Substitutions in a minibinder against flavodoxin

The target is an archaeal flavodoxin.

Target sequence: MSEIAIVYWSGTGNTEMMAKAIKEGIESSGGVALLKSVENAGLDDIKDAKAIVLGSPAMGAEELSEEMESFVSKMEKEGIKDKVAGAFGSYGWGDGQWMRDFVDRLRNDGFGVVGDGLMINSTPDEEGLERCREYGRMILKEIK

Starting binder sequence: SSPEAIGAALVERAKMLMKIALYTFIREGKVDQKAMAEIKKVIEQMEGLEEKLKDDKKFQRILKVARNFYKWLEEQQ

All structures and outcomes here are computed predictions, not measurements.

The first variant carries Ala35→Thr/Met46→Leu, at two positions in binder helix 2 that have no consistent contact with the target. It gives a large gain in predicted affinity over the starting design. Neither new side chain engages the target, but binder Tyr23 gains a hydrogen bond to the backbone of target Glu66, and binder Arg61 a salt bridge to target Asp95. The effect may be indirect, through the way the helices settle, and cannot be assigned to either substitution alone. This variant becomes the reference, on which further substitutions are made.

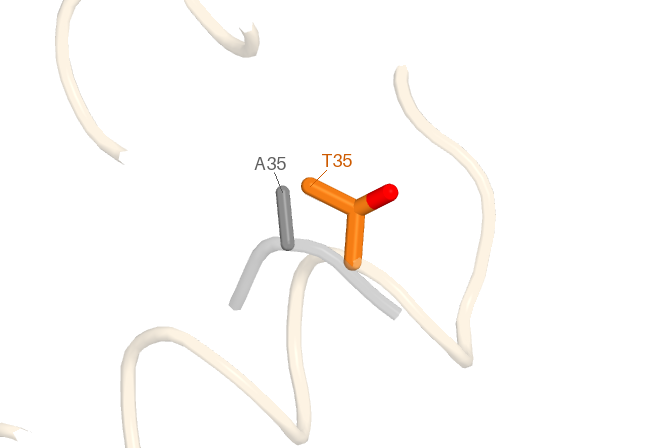
Ala35→Thr, with the old side chain gray and the new one orange; target residues, blue in close-ups, are too distant to appear here. The close-ups each come from a single predicted structure, whose polar contacts are dashed; a bond that most other predictions lack is treated as absent in the text.

Tyr23→Arg replaces a helix 1 residue that lies against target Trp9, Met59 and Glu66 and hydrogen bonds to Glu67 and the Glu66 backbone. The substitution is predicted to impair binding, and the reference stands. Arginine keeps the Trp9 contact and forms a salt bridge with Glu67, but loses Met59 and Glu66, while binder Arg61 loses its bridge to target Asp95. A charge pair seems a poor exchange for a ring that supplies both packing and hydrogen bonding.

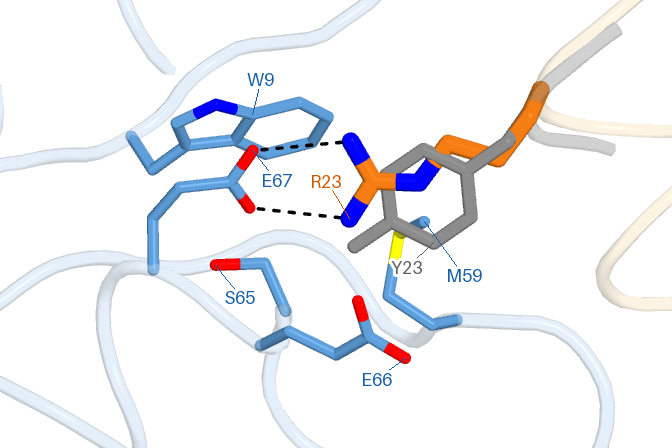
Tyr23→Arg beside target Trp9, Met59, Glu66 and Glu67.

Tyr23→Glu/Ile26→Gln changes the same tyrosine along with its helix 1 neighbour, which rests on target Gly11. Should the binder carry both, its affinity is expected to fall sharply. The variant cannot be placed reliably on the target, so its contacts are unknown. Plausibly the polar replacements remove needed hydrophobic surface, and the glutamate is repelled by target Glu66 and Glu67. Neither is kept.

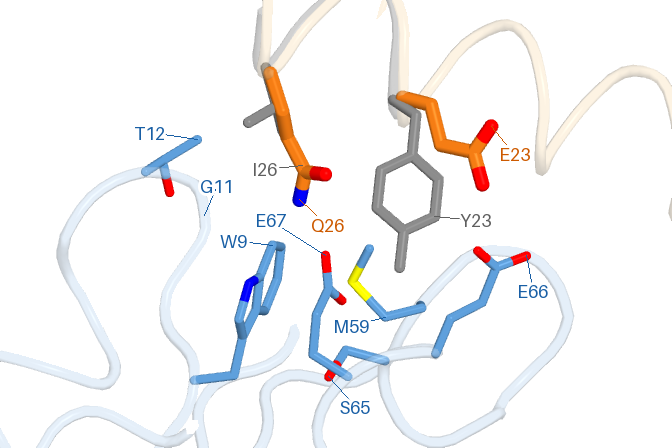
Tyr23→Glu/Ile26→Gln laid onto the reference pose, with target Trp9, Gly11, Met59, Glu66 and Glu67.

In Lys19→Arg/Phe25→Leu, both in helix 1, the original lysine forms a salt bridge with target Glu66 and the phenylalanine grazes target Thr12. With this pair, predicted binding weakens. Arg19 bridges to target Glu63 as well as Glu66 and lies against the latter, while Leu25 has no lasting contact. The added interactions do not explain the decline, and either substitution could be responsible. The reference is unchanged.

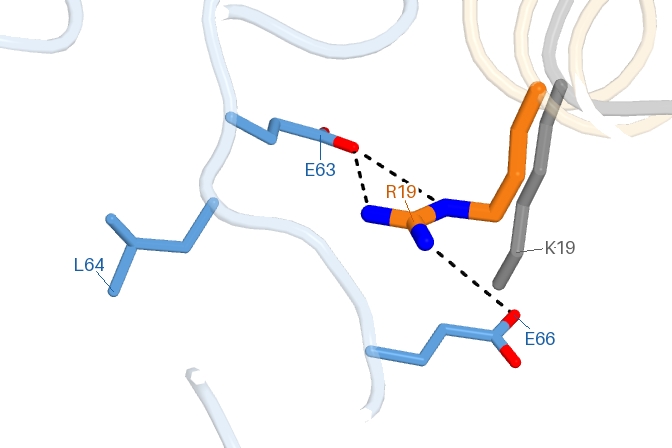
Lys19→Arg with target Glu63, Leu64 and Glu66.

Leu22→Trp/Arg61→Lys alters helices 1 and 3. Binder Leu22 sits against target Met59 and Trp93, while Arg61 pairs with target Asp95, touches Gln97 and lies near the like charge of Arg100. In silico, the variant should lower affinity greatly, and it is dropped. Trp22 meets the same residues as leucine did, but Lys61 only brushes target Glu62, Gln97 and Asp101. The lost salt bridge, the bulk of the indole, or both may account for the result.

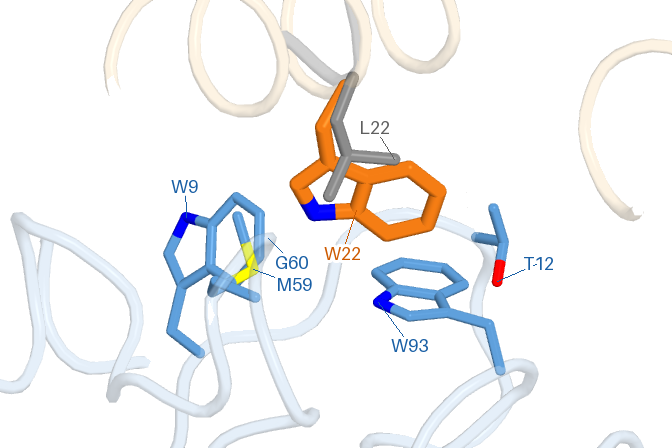
Leu22→Trp among target Trp9, Met59, Gly60 and Trp93.

Arg61→Thr changes only the binder's partner for target Asp95 and Gln97. Computed against the reference, the outcome is strongly negative for binding. Threonine makes no sustained contact, and binder Met18 also loses its contact with target Ala61. A short, neutral side chain cannot replace the salt bridge, which suggests that arginine's reach and charge help seat the binder. Arg61 stays.

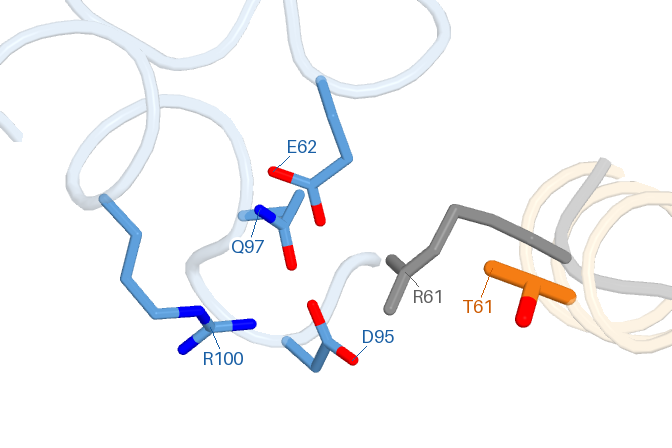
Arg61→Thr with target Glu62, Asp95, Gln97 and Arg100.

Next is Ile26→Arg, at the helix 1 position resting on target Gly11. This variant shows a large loss of predicted affinity and is set aside. No dependable bound arrangement emerges, so there are no new contacts to interpret. Glycine leaves the target backbone exposed, and a compact hydrophobic group probably suits that surface better than a long, charged one.

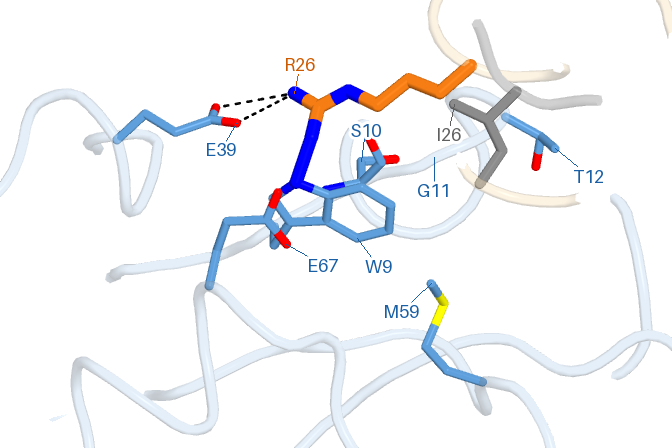
Ile26→Arg with target Trp9, Gly11, Thr12 and Met59.

Asn68→Glu replaces a helix 3 residue that leans on target Trp93 and hydrogen bonds to its backbone. It is predicted to improve binding by a wide margin. Glu68 hydrogen bonds to the backbone of target Gly94 instead, and binder Trp72 gains contact with target Gly92. The longer side chain may bring its carboxylate within reach of a backbone NH, letting helix 3 fit this target loop more closely. The reference now carries Thr35, Leu46 and Glu68.

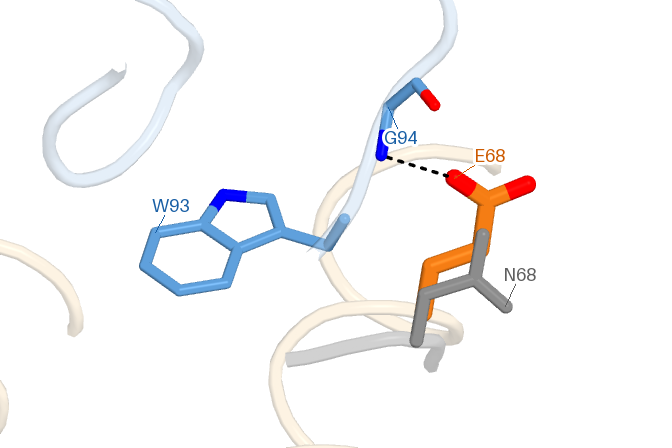
Asn68→Glu beside target Trp93 and Gly94.

Lys19→Arg/Glu68→Asp preserves the charges of the binder residues that pair with target Glu66 and bond to the target Gly94 backbone. With these substitutions, modelled binding weakens, so neither is adopted. Arg19 retains the salt bridge, but Asp68 loses the hydrogen bond and only skims target Trp93 and Gly94. Aspartate, one methylene shorter, likely lacks the reach. Arg19 also appeared in an earlier unfavorable pair, however, and may share the cost.

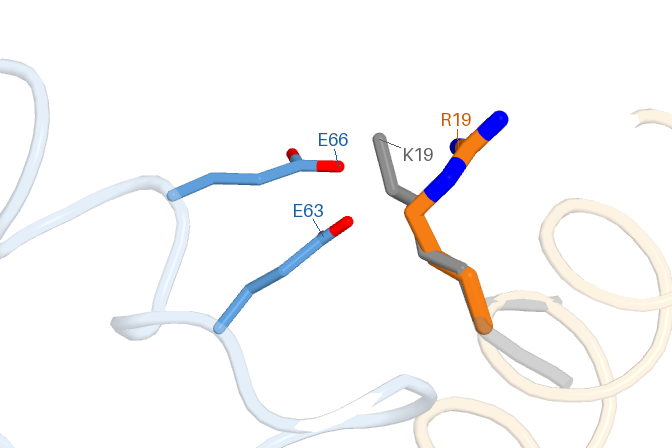
Lys19→Arg with target Glu63 and Glu66.

Met16→Glu falls at a helix 1 position with no regular target contact. In silico, it should not appreciably alter affinity. The glutamate finds no partner on the target either, which presumably explains why an added negative charge is tolerated here. The reference keeps methionine.

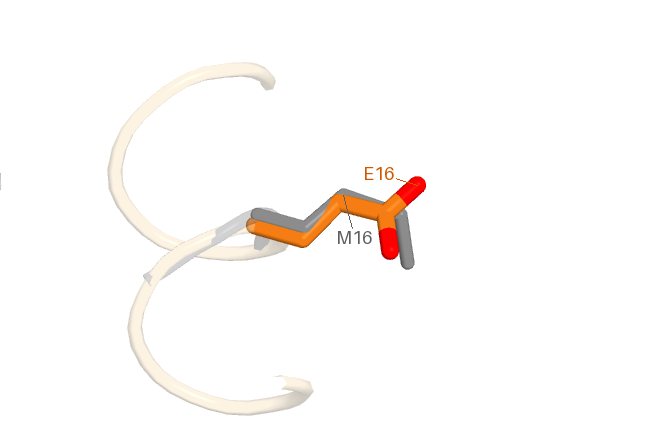
Met16→Glu, with no target residue near enough to draw.

Arg67→Lys exchanges a helix 3 residue that adjoins binder Glu68 but does not itself engage the target. The computed comparison with the reference is essentially flat for binding. Lysine also stays out of the interface and preserves the charge, so the target probably encounters much the same surface. The substitution is not carried forward.

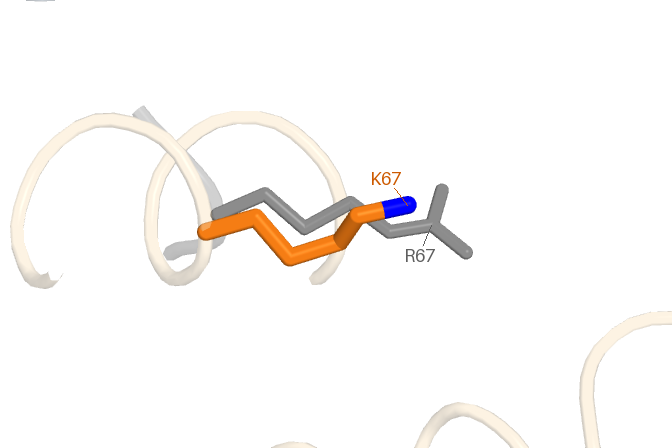
Arg67→Lys, with no target residue in drawing range.

Arg61→Lys/Phe69→Leu lies in helix 3. In the present reference, Arg61 forms salt bridges with target Glu62 and Asp95 and touches Gln97, while Phe69 rests against target Trp93. The variant brings a large loss in predicted affinity and is discarded. Lys61 keeps the bridges but not the Gln97 contact, Leu69 still meets Trp93, and binder Tyr23 no longer lies against target Glu66. Matching charge and hydrophobicity is apparently insufficient; the flat guanidinium group, the aromatic ring, or both may matter.

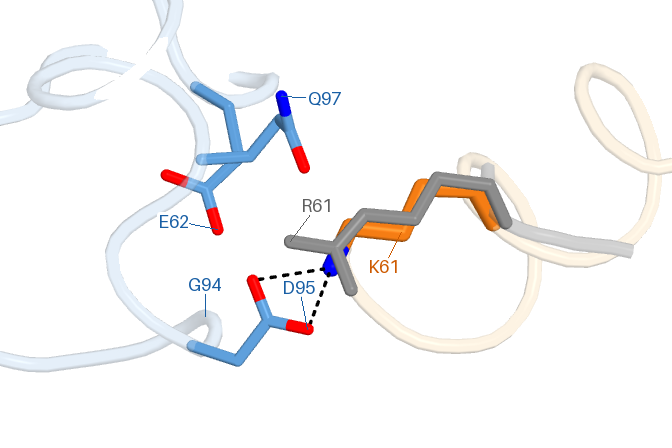
Arg61→Lys with target Glu62, Gly94, Asp95 and Gln97.

Ser2→Arg sits in the loop at the binder's N terminus, where serine has no persistent target contact. It is expected to make no real difference to binding. Arginine likewise remains unengaged, so its charge seems to offer little without an acidic partner in reach. Serine remains in the reference.

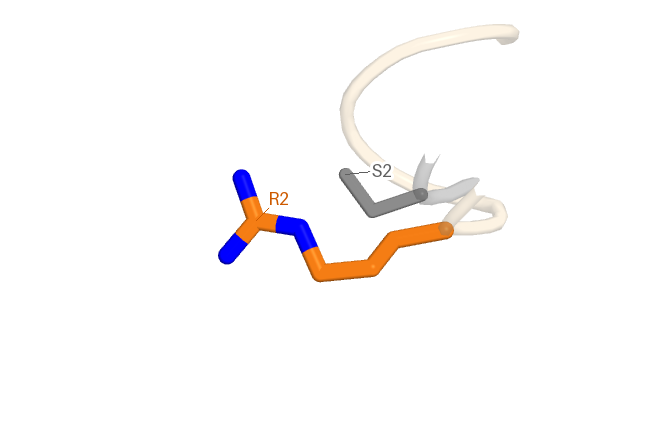
Ser2→Arg, with no target residue close enough to show.

Glu68→Ile replaces the binder's hydrogen bond partner for the target Gly94 backbone. Should the binder carry it, affinity is predicted to fall steeply. Isoleucine lies against target Trp93, but its side chain cannot hydrogen bond, and binder Trp72 loses contact with target Gly92. This supports the idea that position 68 needs a well-placed polar group more than hydrophobic surface. Glu68 is retained.

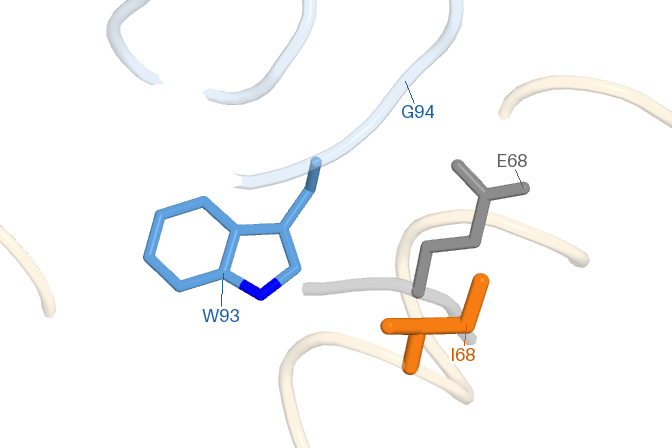
Glu68→Ile beside target Trp93 and Gly94.

Leu22→Tyr/Arg61→Lys changes the leucine touching target Met59 and Trp93 and the arginine engaging target Glu62, Asp95 and Gln97. With this pair, predicted binding weakens greatly, and the reference stands. Tyr22 keeps leucine's partners and adds target Trp9. Lys61 keeps the salt bridges and lies against Glu62 rather than Gln97. These contacts do not readily explain so large a drop. A ring may fit poorly at position 22, but both rings tried there come with Lys61, so the effects cannot be separated.

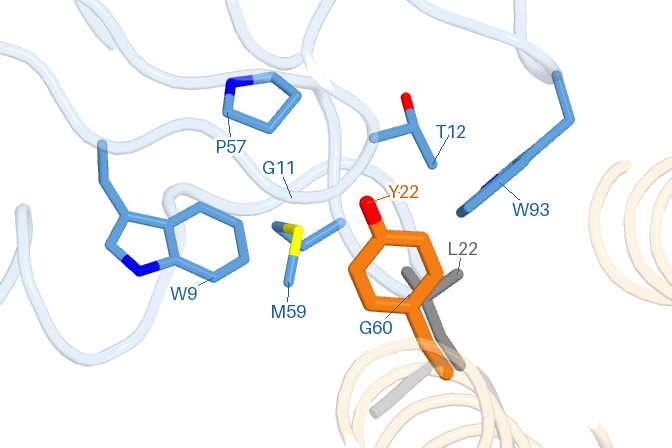
Leu22→Tyr among target Trp9, Met59, Gly60 and Trp93.

Phe69→Gln changes only the helix 3 ring that rests against target Trp93. In silico, it should lower affinity substantially. Glutamine still touches Trp93, so the nature of the contact appears to matter: a polar amide probably complements the indole less well than a broad, nonpolar ring. Phenylalanine is kept.

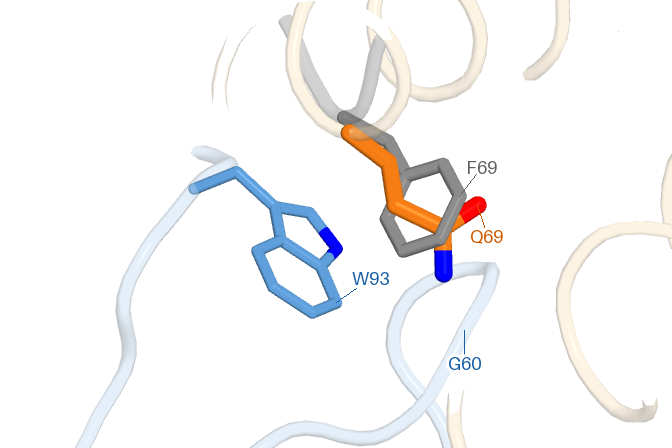
Phe69→Gln with target Gly60 and Trp93.

Arg61→Glu/Glu68→Asp alters the helix 3 residues that pair with target Glu62 and Asp95 and bond to the target Gly94 backbone. Computed against the reference, the outcome is heavily negative for binding. Glu61 has no stable contact, and Asp68 again only grazes target Trp93 and Gly94. Repulsion between Glu61 and the target's carboxylates likely compounds the missing hydrogen bond. Neither substitution is taken up.

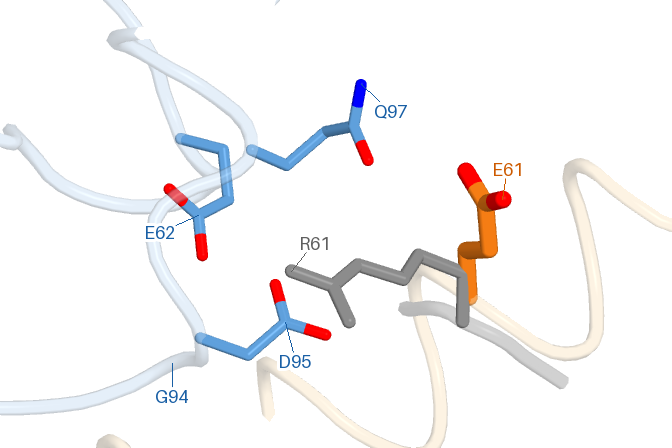
Arg61→Glu with target Glu62, Gly94, Asp95 and Gln97.

Ile26→Met replaces a helix 1 side chain that, in this reference, touches target Trp9 as well as Gly11. The variant gives a large loss in predicted affinity and is not kept. Methionine retains those contacts and adds target Met59, so the contacts alone do not explain the result. Like glutamine and arginine, it is longer and more flexible than isoleucine, suggesting that a compact, branched shape matters here.

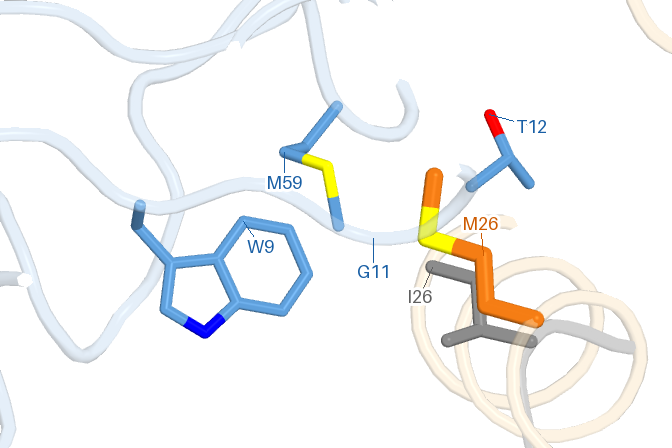
Ile26→Met with target Trp9, Gly11, Thr12 and Met59.

The best design overall is Ala35→Thr/Met46→Leu/Asn68→Glu. Its predicted binding is far better than that of the starting design, and its interface is modelled with confidence.

Final binder sequence: SSPEAIGAALVERAKMLMKIALYTFIREGKVDQKTMAEIKKVIEQLEGLEEKLKDDKKFQRILKVAREFYKWLEEQQ

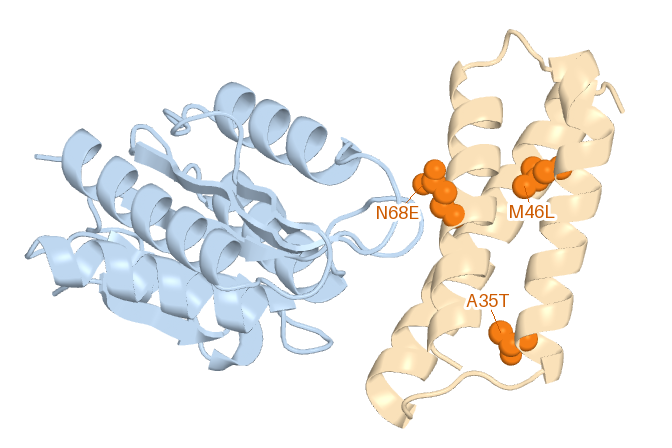
The whole final complex, with the target pale blue, the binder pale orange and the side chains that differ from the start as orange spheres.

The predictions favor a binder that covers target Trp9, Met59 and Trp93 with closely fitting nonpolar groups and offers polar partners to the nearby acidic residues and loop backbone. On binder helix 1, this means leucine at 22, compact isoleucine at 26, and tyrosine at 23 for both packing and hydrogen bonds. In the modelled complex, binder Lys15 and Met18 also cover target Ala61, and binder Lys19 pairs with target Glu66.

On binder helix 3, the predictions favor arginine at 61 for target Glu62 and Asp95, glutamate at 68 to reach the target Gly94 backbone, and an aromatic ring at 69 against target Trp93. Binder Val65, against target Ala61 and Glu62, and binder Trp72, against target Gly92 and Trp93, complete the surface, though neither is varied. Binder Thr35 and Leu46 are favored as a pair from outside the interface, while the substitutions tried at 2, 16 and 67 are about neutral.

The predictions argue against charged replacements at 23, long flexible side chains at 26, short or acidic ones at 61, a purely hydrophobic one at 68 and a polar one at 69. Arginine at 19, rings at 22, leucine at 25 or 69, lysine at 61 and aspartate at 68 are also suspect, although each appears only alongside another substitution. On this target, keeping or even adding contacts is no assurance that predicted binding will hold.